A lone arginine stands on a β-strand of the sulfurtransferase complex subunit TusB from Acinetobacter qingfengensis, close to a helix rich in acidic side chains. This surface is the target for a 120-residue nanobody. All structures and outcomes here are computed by a model, and none has been tested in the laboratory.

Target sequence: MQNFDQLFILQCNYHRITKMLDELTAIAEHTAQIVLIEDAVFALNHPKIAAFKNIAILSSDAHLLSTPIESTVRYIDYDELADFIAHAKKVITWK

Starting nanobody: QVQLQESGGGLVQAGGSLRLSCAASGSTLSDYGVGWYRQAPGKEREFVAGISFYGSTKYADSVKGRFTISRDNDTVYLQMNSLKPEDTAVYYCAASRVSSSGAKGEYDYWGQGTQVTVSS

In silico complex, binder last:
């Protein structure tokens, strides 16, 4: 199992996505593992998401997006998310 | 599109070992979660083992301690030790863009299968 120095779990409401990304870019390393949940999946449409290399979304929330996801974005399930949390040195949630 | 090819099947005596391989035709499996399933005649296809894109693994209870799933850059392997006659089946490799090691059947791509026969 891959280990993570930083894991960010992002699950904000749609209207807070820009504030979330502003704060994320201020504190997260560009190599941080990012997981987008619920409305936060709409961050994929925001230009600031391009600063991060490791983006995953819950597959159960993929239906919220009207366009195909870029090949560099990973789908994960809840079992994998639980494994991420167990193997992260630092877990940060943004709501 | 991903086309999967299994290899390494064959005939082996009980207690023996086989190593199955799964590779993508003209591509790599490095971006996928991969699972192994098996189907014996007259039975439903069942989960054997899975490995996620991130290296998380899961095994069916019937094979724990005997089988090991692993991956390198392009290939996923199933090392099968201490084989029993009840392991006789066609073994299928399956892949999904959803990264999971779980037993759920959400795999998008399936290989044609490789026969494993364990004689007593």
């Amino acid at each position: 199992m891959q280990n993570f120095d930083q894991l960010f779990i992002l699950q904000c409401n749609y209207h807070r996505i820009t504030k979330m990304l502003d704060e994320l870019t201020a504190i997260a390393e560009h190599t941080a593992q990012i997981v987008l949940i619920e409305d936060a999946v709409f961050a994929l449409n925001h230009p600031k998401i391009a600063a991060f290399k490791n983006i995953a979304i819950l597959s159960s929330d993929a239906h919220l997006l009207s366009t195909p996801i870029e090949s560099t974005v990973r789908y994960i399930d809840y079992d994998e998310l639980a494994d991420f949390i167990a193997h992260a040195k630092k877990v940060i949630t943004w709501k | 599109q991903v086309q999967l090819q299994e290899s390494g099947g064959g005939l082996v005596q009980a207690g023996g070992s086989l190593r199955l391989s799964c590779a993508a035709s003209g591509s790599t499996l490095s971006d996928y979660g991969v699972g192994w399933y098996r189907q014996a005649p007259g039975k439903e296809r069942e989960f054997v083992a899975g490995i996620s894109f991130y290296g998380s693994t899961k095994y069916a209870d019937s094979v724990k301690g005997r089988f090991t799933i692993s991956r390198d850059n392009d290939t996923v392997y199933l090392q099968m030790n201490s084989l029993k006659p009840e392991d006789t089946a066609v073994y299928y490799c399956a892949a999904s863009r959803v990264s999971s090691s779980g037993a759920k059947g959400e795999y998008d791509y399936w290989g044609q299968g490789t026969q494993v026969t364990v004689s007593s």

Residues are numbered sequentially along each chain, without an antibody numbering scheme. Mutations are always in the nanobody, and the partners they touch belong to the target. Each variant is made from the running best and compared with it, beginning with the starting design.

## Variant 1

Problem. Asp31 in CDR1 rests against the target's Arg74 and forms a salt bridge with it. Ser99 in CDR3 pairs its backbone with Tyr75 and hydrogen-bonds to Glu80. What does Asp31→Gln/Ser99→Arg do?

Solution. It is predicted to impair binding severely, and the model finds no reliable placement for the nanobody. Arginine might complement Glu80, but may be too long for a position held against the target's strand. This pair alone cannot show which mutation is responsible.

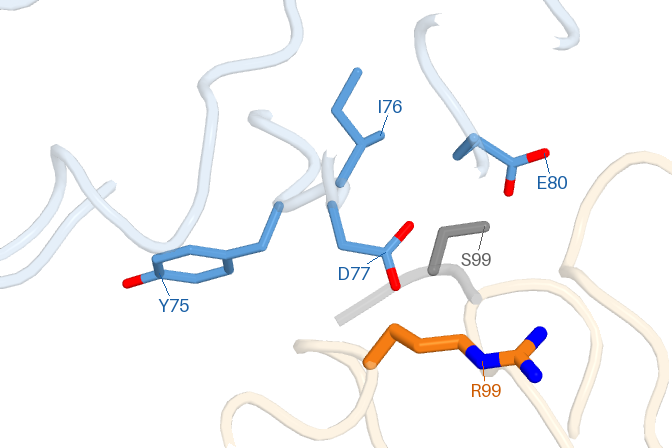
Ser99→Arg, overlaid on the earlier pose near Tyr75, Asp77 and Glu80, with the old side chain gray, the new one orange and target residues blue. Only one of the repeated predictions is pictured each time, with dashes for its possible hydrogen bonds; the text goes by what most predictions agree on, which may be fewer bonds.

## Variant 2

Problem. Tyr54 in CDR2 lies against the target's Met1, Arg74, Glu80 and Phe84, and its backbone bonds to that of Gln2. Ser99 holds Tyr75 and Glu80. How does Tyr54→Asn/Ser99→Trp fare?

Solution. It underperforms badly in silico, with no dependable docking. Removing a broad ring and adding bulk beside the strand could each be costly.

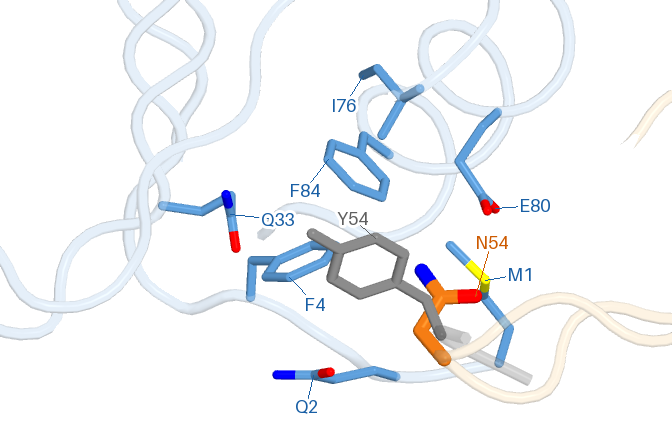
Tyr54→Asn, overlaid on the earlier pose among the target's Met1, Gln2, Glu80 and Phe84.

## Variant 3

Problem. Phe53 in CDR2 leans on the target's Arg74. In CDR3, Val98 nestles against Ser59, Tyr75, Ile76 and Asp77, while Lys104 has no stable partner. What follows from Phe53→Tyr/Val98→Asn/Lys104→Arg?

Solution. By the model, this variant is far less likely to bind, and its position is uncertain. Two mutations are conservative, so suspicion falls on the polar asparagine in a partly hydrophobic niche, though it is not tested alone.

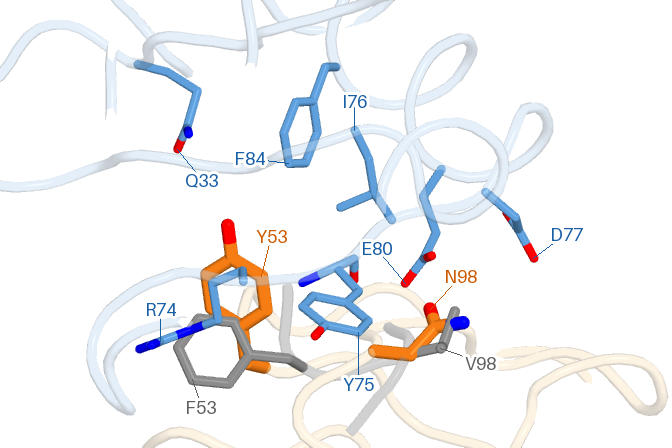
Val98→Asn and Phe53→Tyr with the target's Arg74, Tyr75, Ile76 and Asp77.

## Variant 4

Problem. Asp31 offers the target's Arg74 both a negative charge and a surface to rest on. What is the effect of Asp31→Ser?

Solution. The mutation is predicted to be deleterious, and no convincing complex emerges. Serine is both shorter and uncharged, so either lost reach or lost charge could explain this.

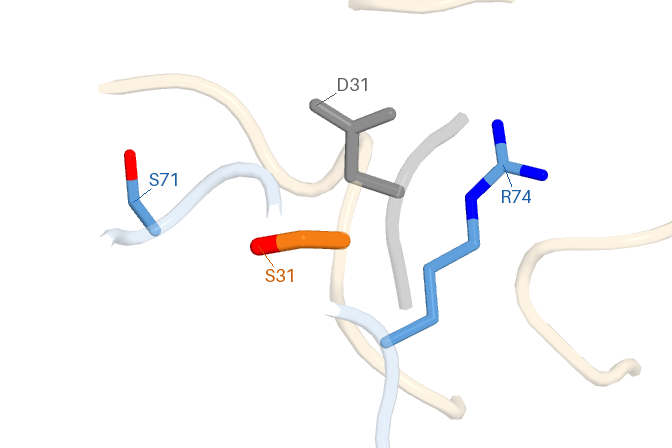
Asp31→Ser beside the target's Ser71 and Arg74.

## Variant 5

Problem. With the same salt bridge to the target's Arg74 at stake, how does Asp31→Gln behave alone?

Solution. It is predicted to be about neutral, and the starting design remains the running best. Gln31 loses the salt bridge but still lies against Arg74, suggesting that reach matters more than charge here. The result also points to Arg99 as the main liability in variant 1.

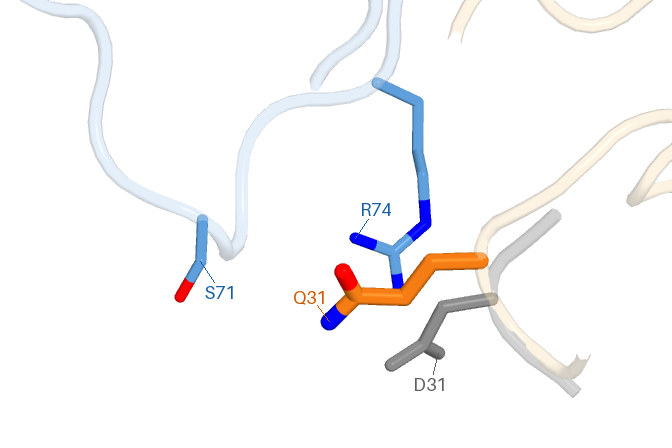
Asp31→Gln beside the target's Ser71 and Arg74.

## Variant 6

Problem. Tyr54 covers the target's Met1, Arg74, Glu80 and Phe84, while Val98 and Ser99 line the strand at Tyr75. What happens with Tyr54→Ser/Val98→Tyr/Ser99→Tyr?

Solution. Binding is predicted to suffer greatly, and the nanobody has no well-defined pose. Two new rings in CDR3 may crowd the strand, while CDR2 loses much of its packing surface. Their separate costs are unknown.

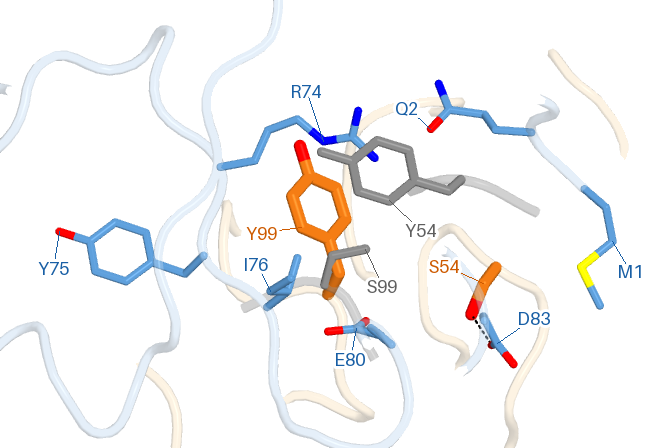
Tyr54→Ser and Ser99→Tyr with the target's Met1, Arg74, Tyr75 and Glu80.

## Variant 7

Problem. Arg97 in CDR3 only grazes the target's Ser71 and Tyr75. What comes of Arg97→Leu?

Solution. The variant underperforms by a wide margin in silico and cannot be placed with confidence. Such faint contacts do not explain the loss. Arginine may support the loop's shape, or its charge may suit this acidic site.

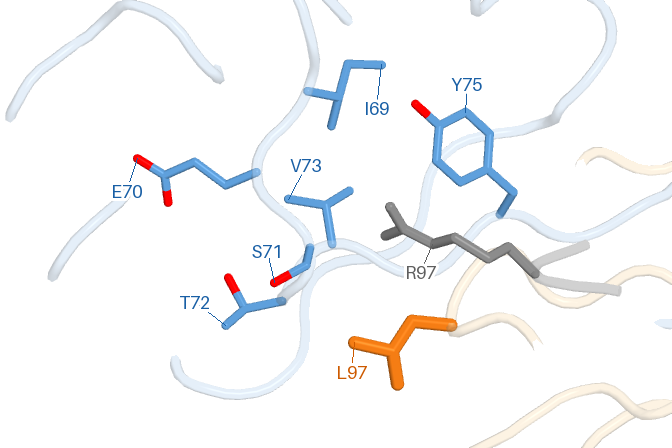
Arg97→Leu near the target's Glu70, Ser71 and Tyr75.

## Variant 8

Problem. Ser52 in CDR2 hydrogen-bonds to the target's Glu80, Tyr54 spans Met1, Arg74, Glu80 and Phe84, and Val98 sits against Tyr75 and Ile76. How does Ser52→Thr/Tyr54→His/Val98→Leu compare?

Solution. The combination is predicted to be strongly deleterious, leaving the binding mode unresolved. Each replacement resembles the original but differs in shape, which a close-fitting interface may not accommodate. No single mutation can be blamed.

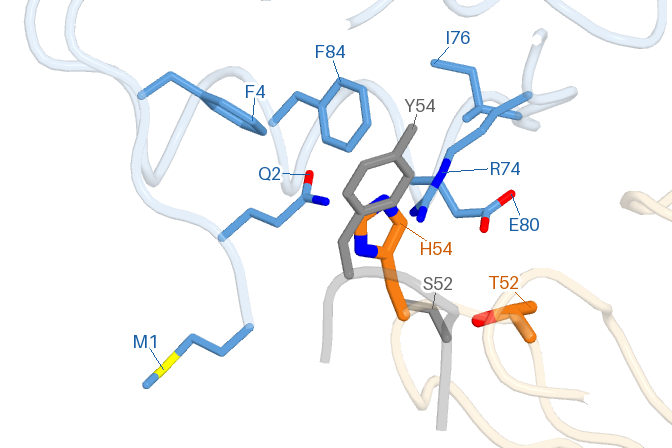
Tyr54→His and Ser52→Thr with the target's Met1, Arg74, Glu80 and Phe84.

## Variant 9

Problem. Ser52 has one partner, the target's Glu80, to which it makes a hydrogen bond. What does Ser52→Met do?

Solution. The model makes binding much less likely and settles on no trustworthy pose. Methionine cannot donate a side-chain hydrogen bond and needs more room, so a small hydroxyl probably suits this carboxylate better.

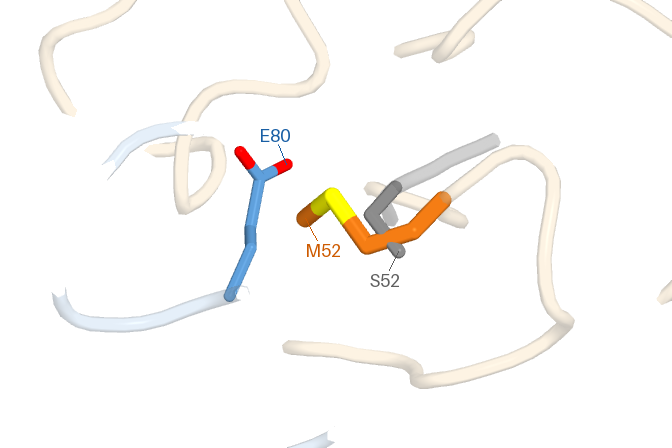
Ser52→Met beside the target's Glu80.

## Variant 10

Problem. Ser52 bonds to the target's Glu80, and Arg97 brushes Ser71 and Tyr75. What is expected of Ser52→Asp/Arg97→Lys?

Solution. A large impairment of binding is predicted, with no reliable interface. Aspartate would put a negative charge next to Glu80, while lysine keeps arginine's charge but lacks its guanidinium group. Either could contribute.

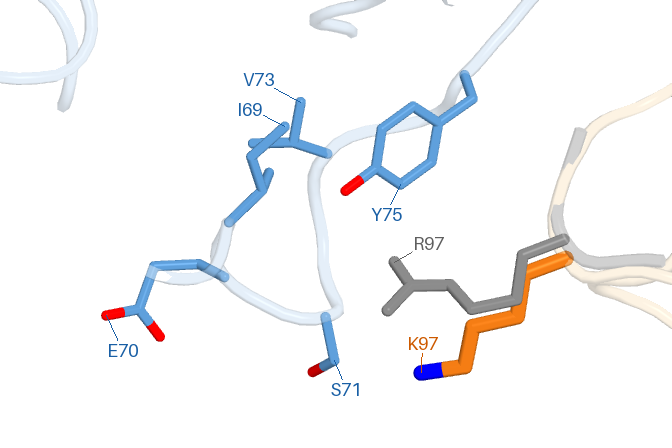
Arg97→Lys, overlaid on the earlier pose near the target's Glu70, Ser71 and Tyr75.

## Variant 11

Problem. Val98 fits among the target's Ser59, Tyr75, Ile76 and Asp77. How does Val98→Phe change matters?

Solution. It underperforms heavily in silico, and the docking becomes uncertain. Phenylalanine is still hydrophobic, so shape is the likely issue: the niche appears to suit a compact, β-branched side chain.

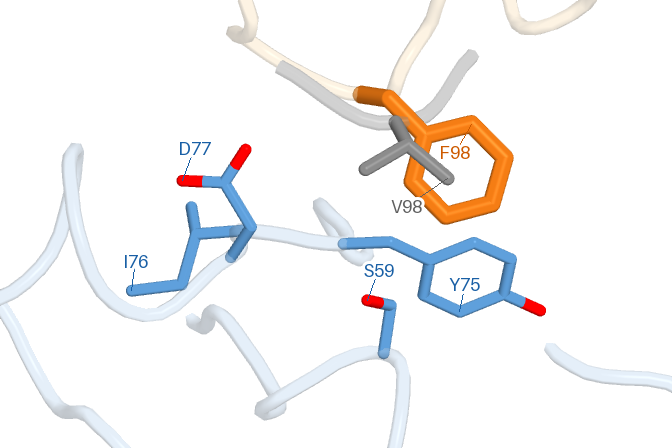
Val98→Phe among the target's Ser59, Tyr75, Ile76 and Asp77.

## Variant 12

Problem. Tyr54 presses on the target's Met1, Arg74, Glu80 and Phe84, and Ser100 in CDR3 hydrogen-bonds to Asp77. What results from Tyr54→Leu/Ser100→Gly?

Solution. This pair is much less likely to bind, by the model, which gives it no firm position. Leucine lacks tyrosine's flat face, and glycine removes a hydroxyl and may loosen the loop. The two effects cannot be separated.

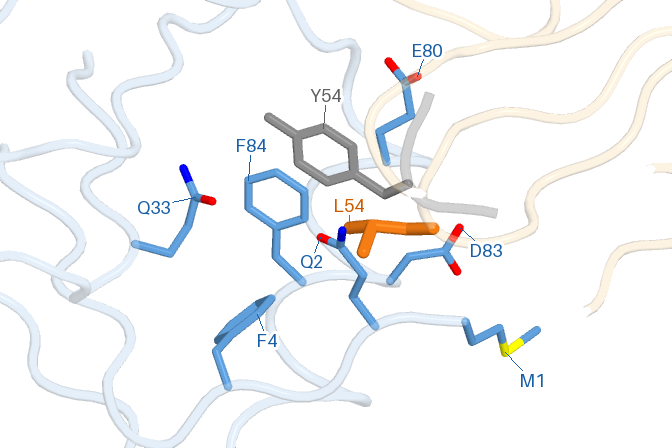
Tyr54→Leu with the target's Met1, Gln2, Glu80 and Phe84.

## Variant 13

Problem. Ser52 engages the target's Glu80, and Val98 fills the space by Ser59, Tyr75, Ile76 and Asp77. What about Ser52→Gly/Val98→Ala?

Solution. The mutations are predicted to be highly deleterious together, and no credible complex forms. Neither adds bulk, so a missing hydrogen bond, an underfilled niche or both are plausible causes.

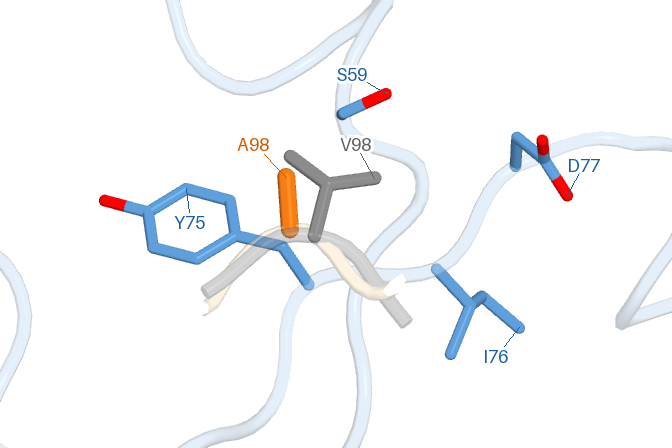
Val98→Ala, overlaid on the earlier pose among the target's Ser59, Tyr75, Ile76 and Asp77.

## Variant 14

Problem. Ser56 in CDR2 hydrogen-bonds to the target's Asp83, Arg97 skims Ser71 and Tyr75, and Ser99 holds Tyr75 and Glu80. How does Ser56→Asn/Arg97→Tyr/Ser99→Gly fare?

Solution. It is predicted to impair binding sharply, with the pose left in doubt. Replacing Arg97 was already costly on its own, and glycine gives up the hydroxyl facing Glu80, so little can be concluded about Asn56.

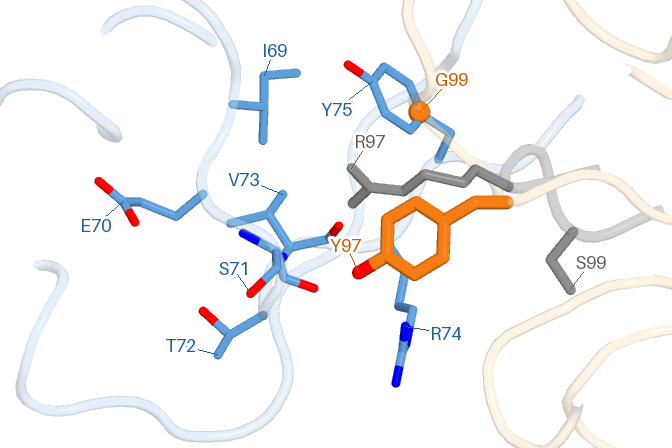
Ser99→Gly and Arg97→Tyr, overlaid on the earlier pose near the target's Ser71, Arg74 and Tyr75.

## Variant 15

Problem. In CDR2, Phe53 leans on the target's Arg74, Ser56 bonds to Asp83, and Lys58 forms a salt bridge with Asp79. What follows from Phe53→Tyr/Ser56→Tyr/Lys58→Arg?

Solution. This variant outperforms the starting design in silico and becomes the running best. Tyr53 stays on Arg74. Tyr56 spreads across the target's Met1, Gln2, Glu80, Asp83, Phe84 and His87 and hydrogen-bonds to the backbone of Gln2, while the nanobody's Tyr54 gives up its packing on Met1. Arg58 forms a salt bridge with Asp83 and bonds to the backbone of Asp79. Filling the space between the target's N-terminus and helix plausibly helps, but the three mutations share the credit.

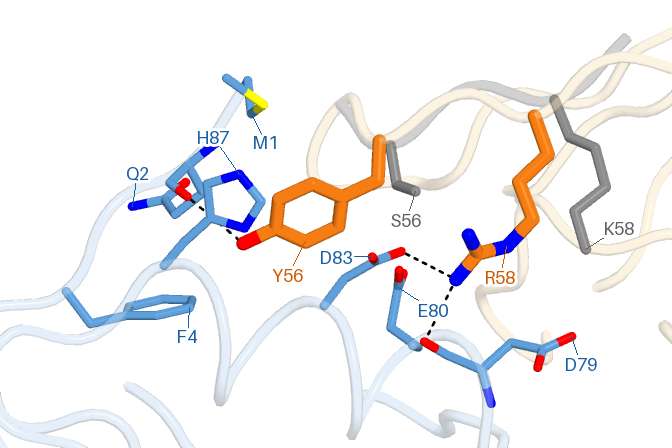
Ser56→Tyr and Lys58→Arg with the target's Met1, Gln2, Asp79, Asp83 and His87.

## Variant 16

Problem. Tyr56 now reaches from the target's Met1 and Gln2 to Glu80, Asp83, Phe84 and His87. What is the effect of Tyr56→Thr?

Solution. Binding becomes less likely, by the model, so Tyr56 stays. Thr56 hydrogen-bonds to Glu80 and touches Asp83. Nearby, the nanobody's Tyr54 gains contact with the target's Ile76, and its Gly55 pairs backbones with Met1. These additions apparently cannot replace the ring's broad coverage, which supports a contribution from Tyr56 itself.

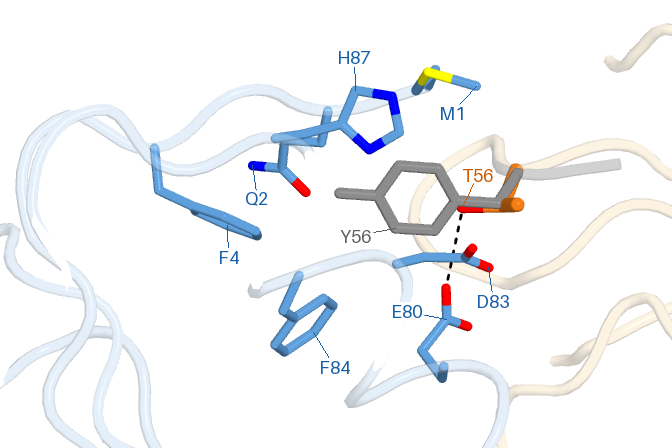
Tyr56→Thr with the target's Met1, Glu80, Asp83, Phe84 and His87.

## Variant 17

Problem. Tyr53 rests on the target's Arg74, and Gly55 in CDR2 scarcely meets Met1. Ser99 makes backbone bonds with Tyr75 and Asp77 and also bonds to Glu80. What does Tyr53→Leu/Gly55→Arg/Ser99→Pro do?

Solution. It falls far short of the running best in silico, without a dependable pose. Proline has neither a backbone NH nor a hydroxyl, so it could disrupt Ser99's network. Losing the ring at 53 or glycine's flexibility at 55 may also matter.

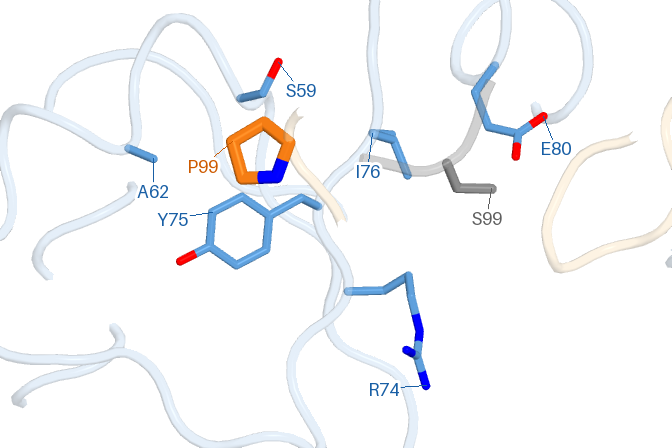
Ser99→Pro, overlaid on the earlier pose near the target's Arg74, Tyr75, Ile76 and Glu80.

## Variant 18

Problem. Asp31 holds the target's Arg74 through a salt bridge and a backbone hydrogen bond, while Lys104 makes only glancing contact with Asp79. How does Asp31→Gln/Lys104→Arg compare?

Solution. The pair is predicted to improve binding, and both mutations enter the running best. Gln31 hydrogen-bonds to Arg74, and Arg104 forms a salt bridge with Asp79. Since glutamine alone was neutral, the new bridge is the likelier source of the gain, although that test used a different background. With Tyr53 and Arg104 both accepted, Asn98 looks more suspect in variant 3.

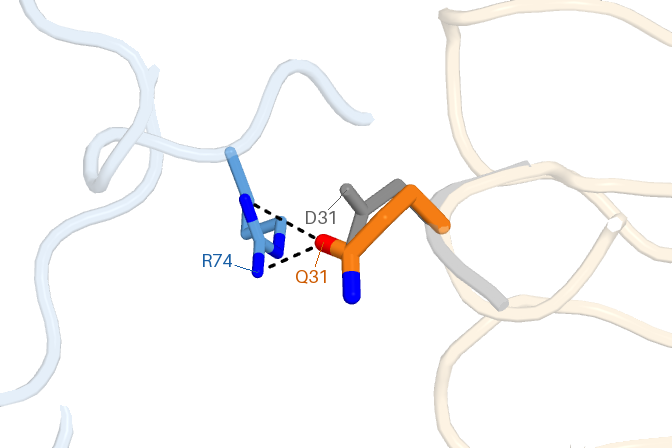
Asp31→Gln beside the target's Arg74.

## Variant 19

Problem. Gly102 in CDR3 lies just within reach of the target's Asp79. What comes of Gly102→Ser?

Solution. The mutation is predicted to be beneficial and is carried forward. Ser102 sits against Asp79 and hydrogen-bonds to it. A small hydroxyl probably adds a partner for the carboxylate without crowding it, and serine may also steady the loop.

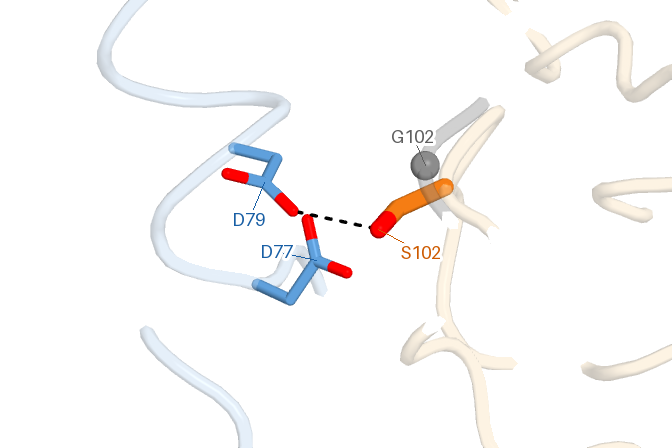
Gly102→Ser beside the target's Asp77 and Asp79.

## The overall best design

Variant 19 is the overall best, carrying Asp31→Gln/Phe53→Tyr/Ser56→Tyr/Lys58→Arg/Gly102→Ser/Lys104→Arg. It far outperforms the starting design in silico, and its interface is modelled with confidence.

Final nanobody: QVQLQESGGGLVQAGGSLRLSCAASGSTLSQYGVGWYRQAPGKEREFVAGISYYGYTRYADSVKGRFTISRDNDTVYLQMNSLKPEDTAVYYCAASRVSSSSARGEYDYWGQGTQVTVSS

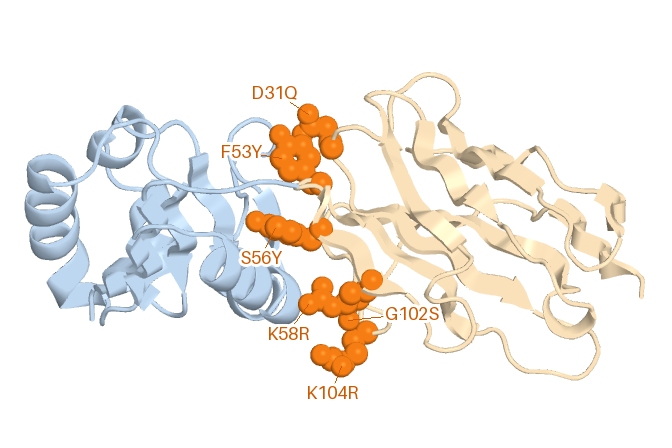
The whole final complex, with the target pale blue, the nanobody pale orange and side chains that differ from the start as orange spheres.

## What this target wants

The predictions favor a compact, close-fitting CDR3 along the target's strand. The nanobody's Val98 fills the niche by Ser59, Tyr75 and Ile76, and its Ser99 pairs with the backbone of Tyr75. Arg97 is worth keeping, though its contacts do not reveal why.

The target's acidic residues are best met by small hydroxyls and arginines: Ser52 and Ser99 for Glu80, Ser100 for Asp77, Ser102 and Arg104 for Asp79, and Arg58 for Asp83.

In CDR2, the predictions favor aromatic rings. Tyr53 and Tyr54 lie against the target's Arg74, and Tyr54 and Tyr56 cover its N-terminus and the helix around Phe84. Position 31 appears to need a polar side chain long enough to engage Arg74, with charge optional.

The model argues against bulk at 52, 98 and 99, shrinking 31 or 56, and replacing Arg97. Every variant that alters Ser52, Tyr54, Val98 or Ser99 fares much worse in silico, though Tyr54 and Ser99 are only ever changed alongside other residues. The predicted gains come from keeping that core and adding contacts around it.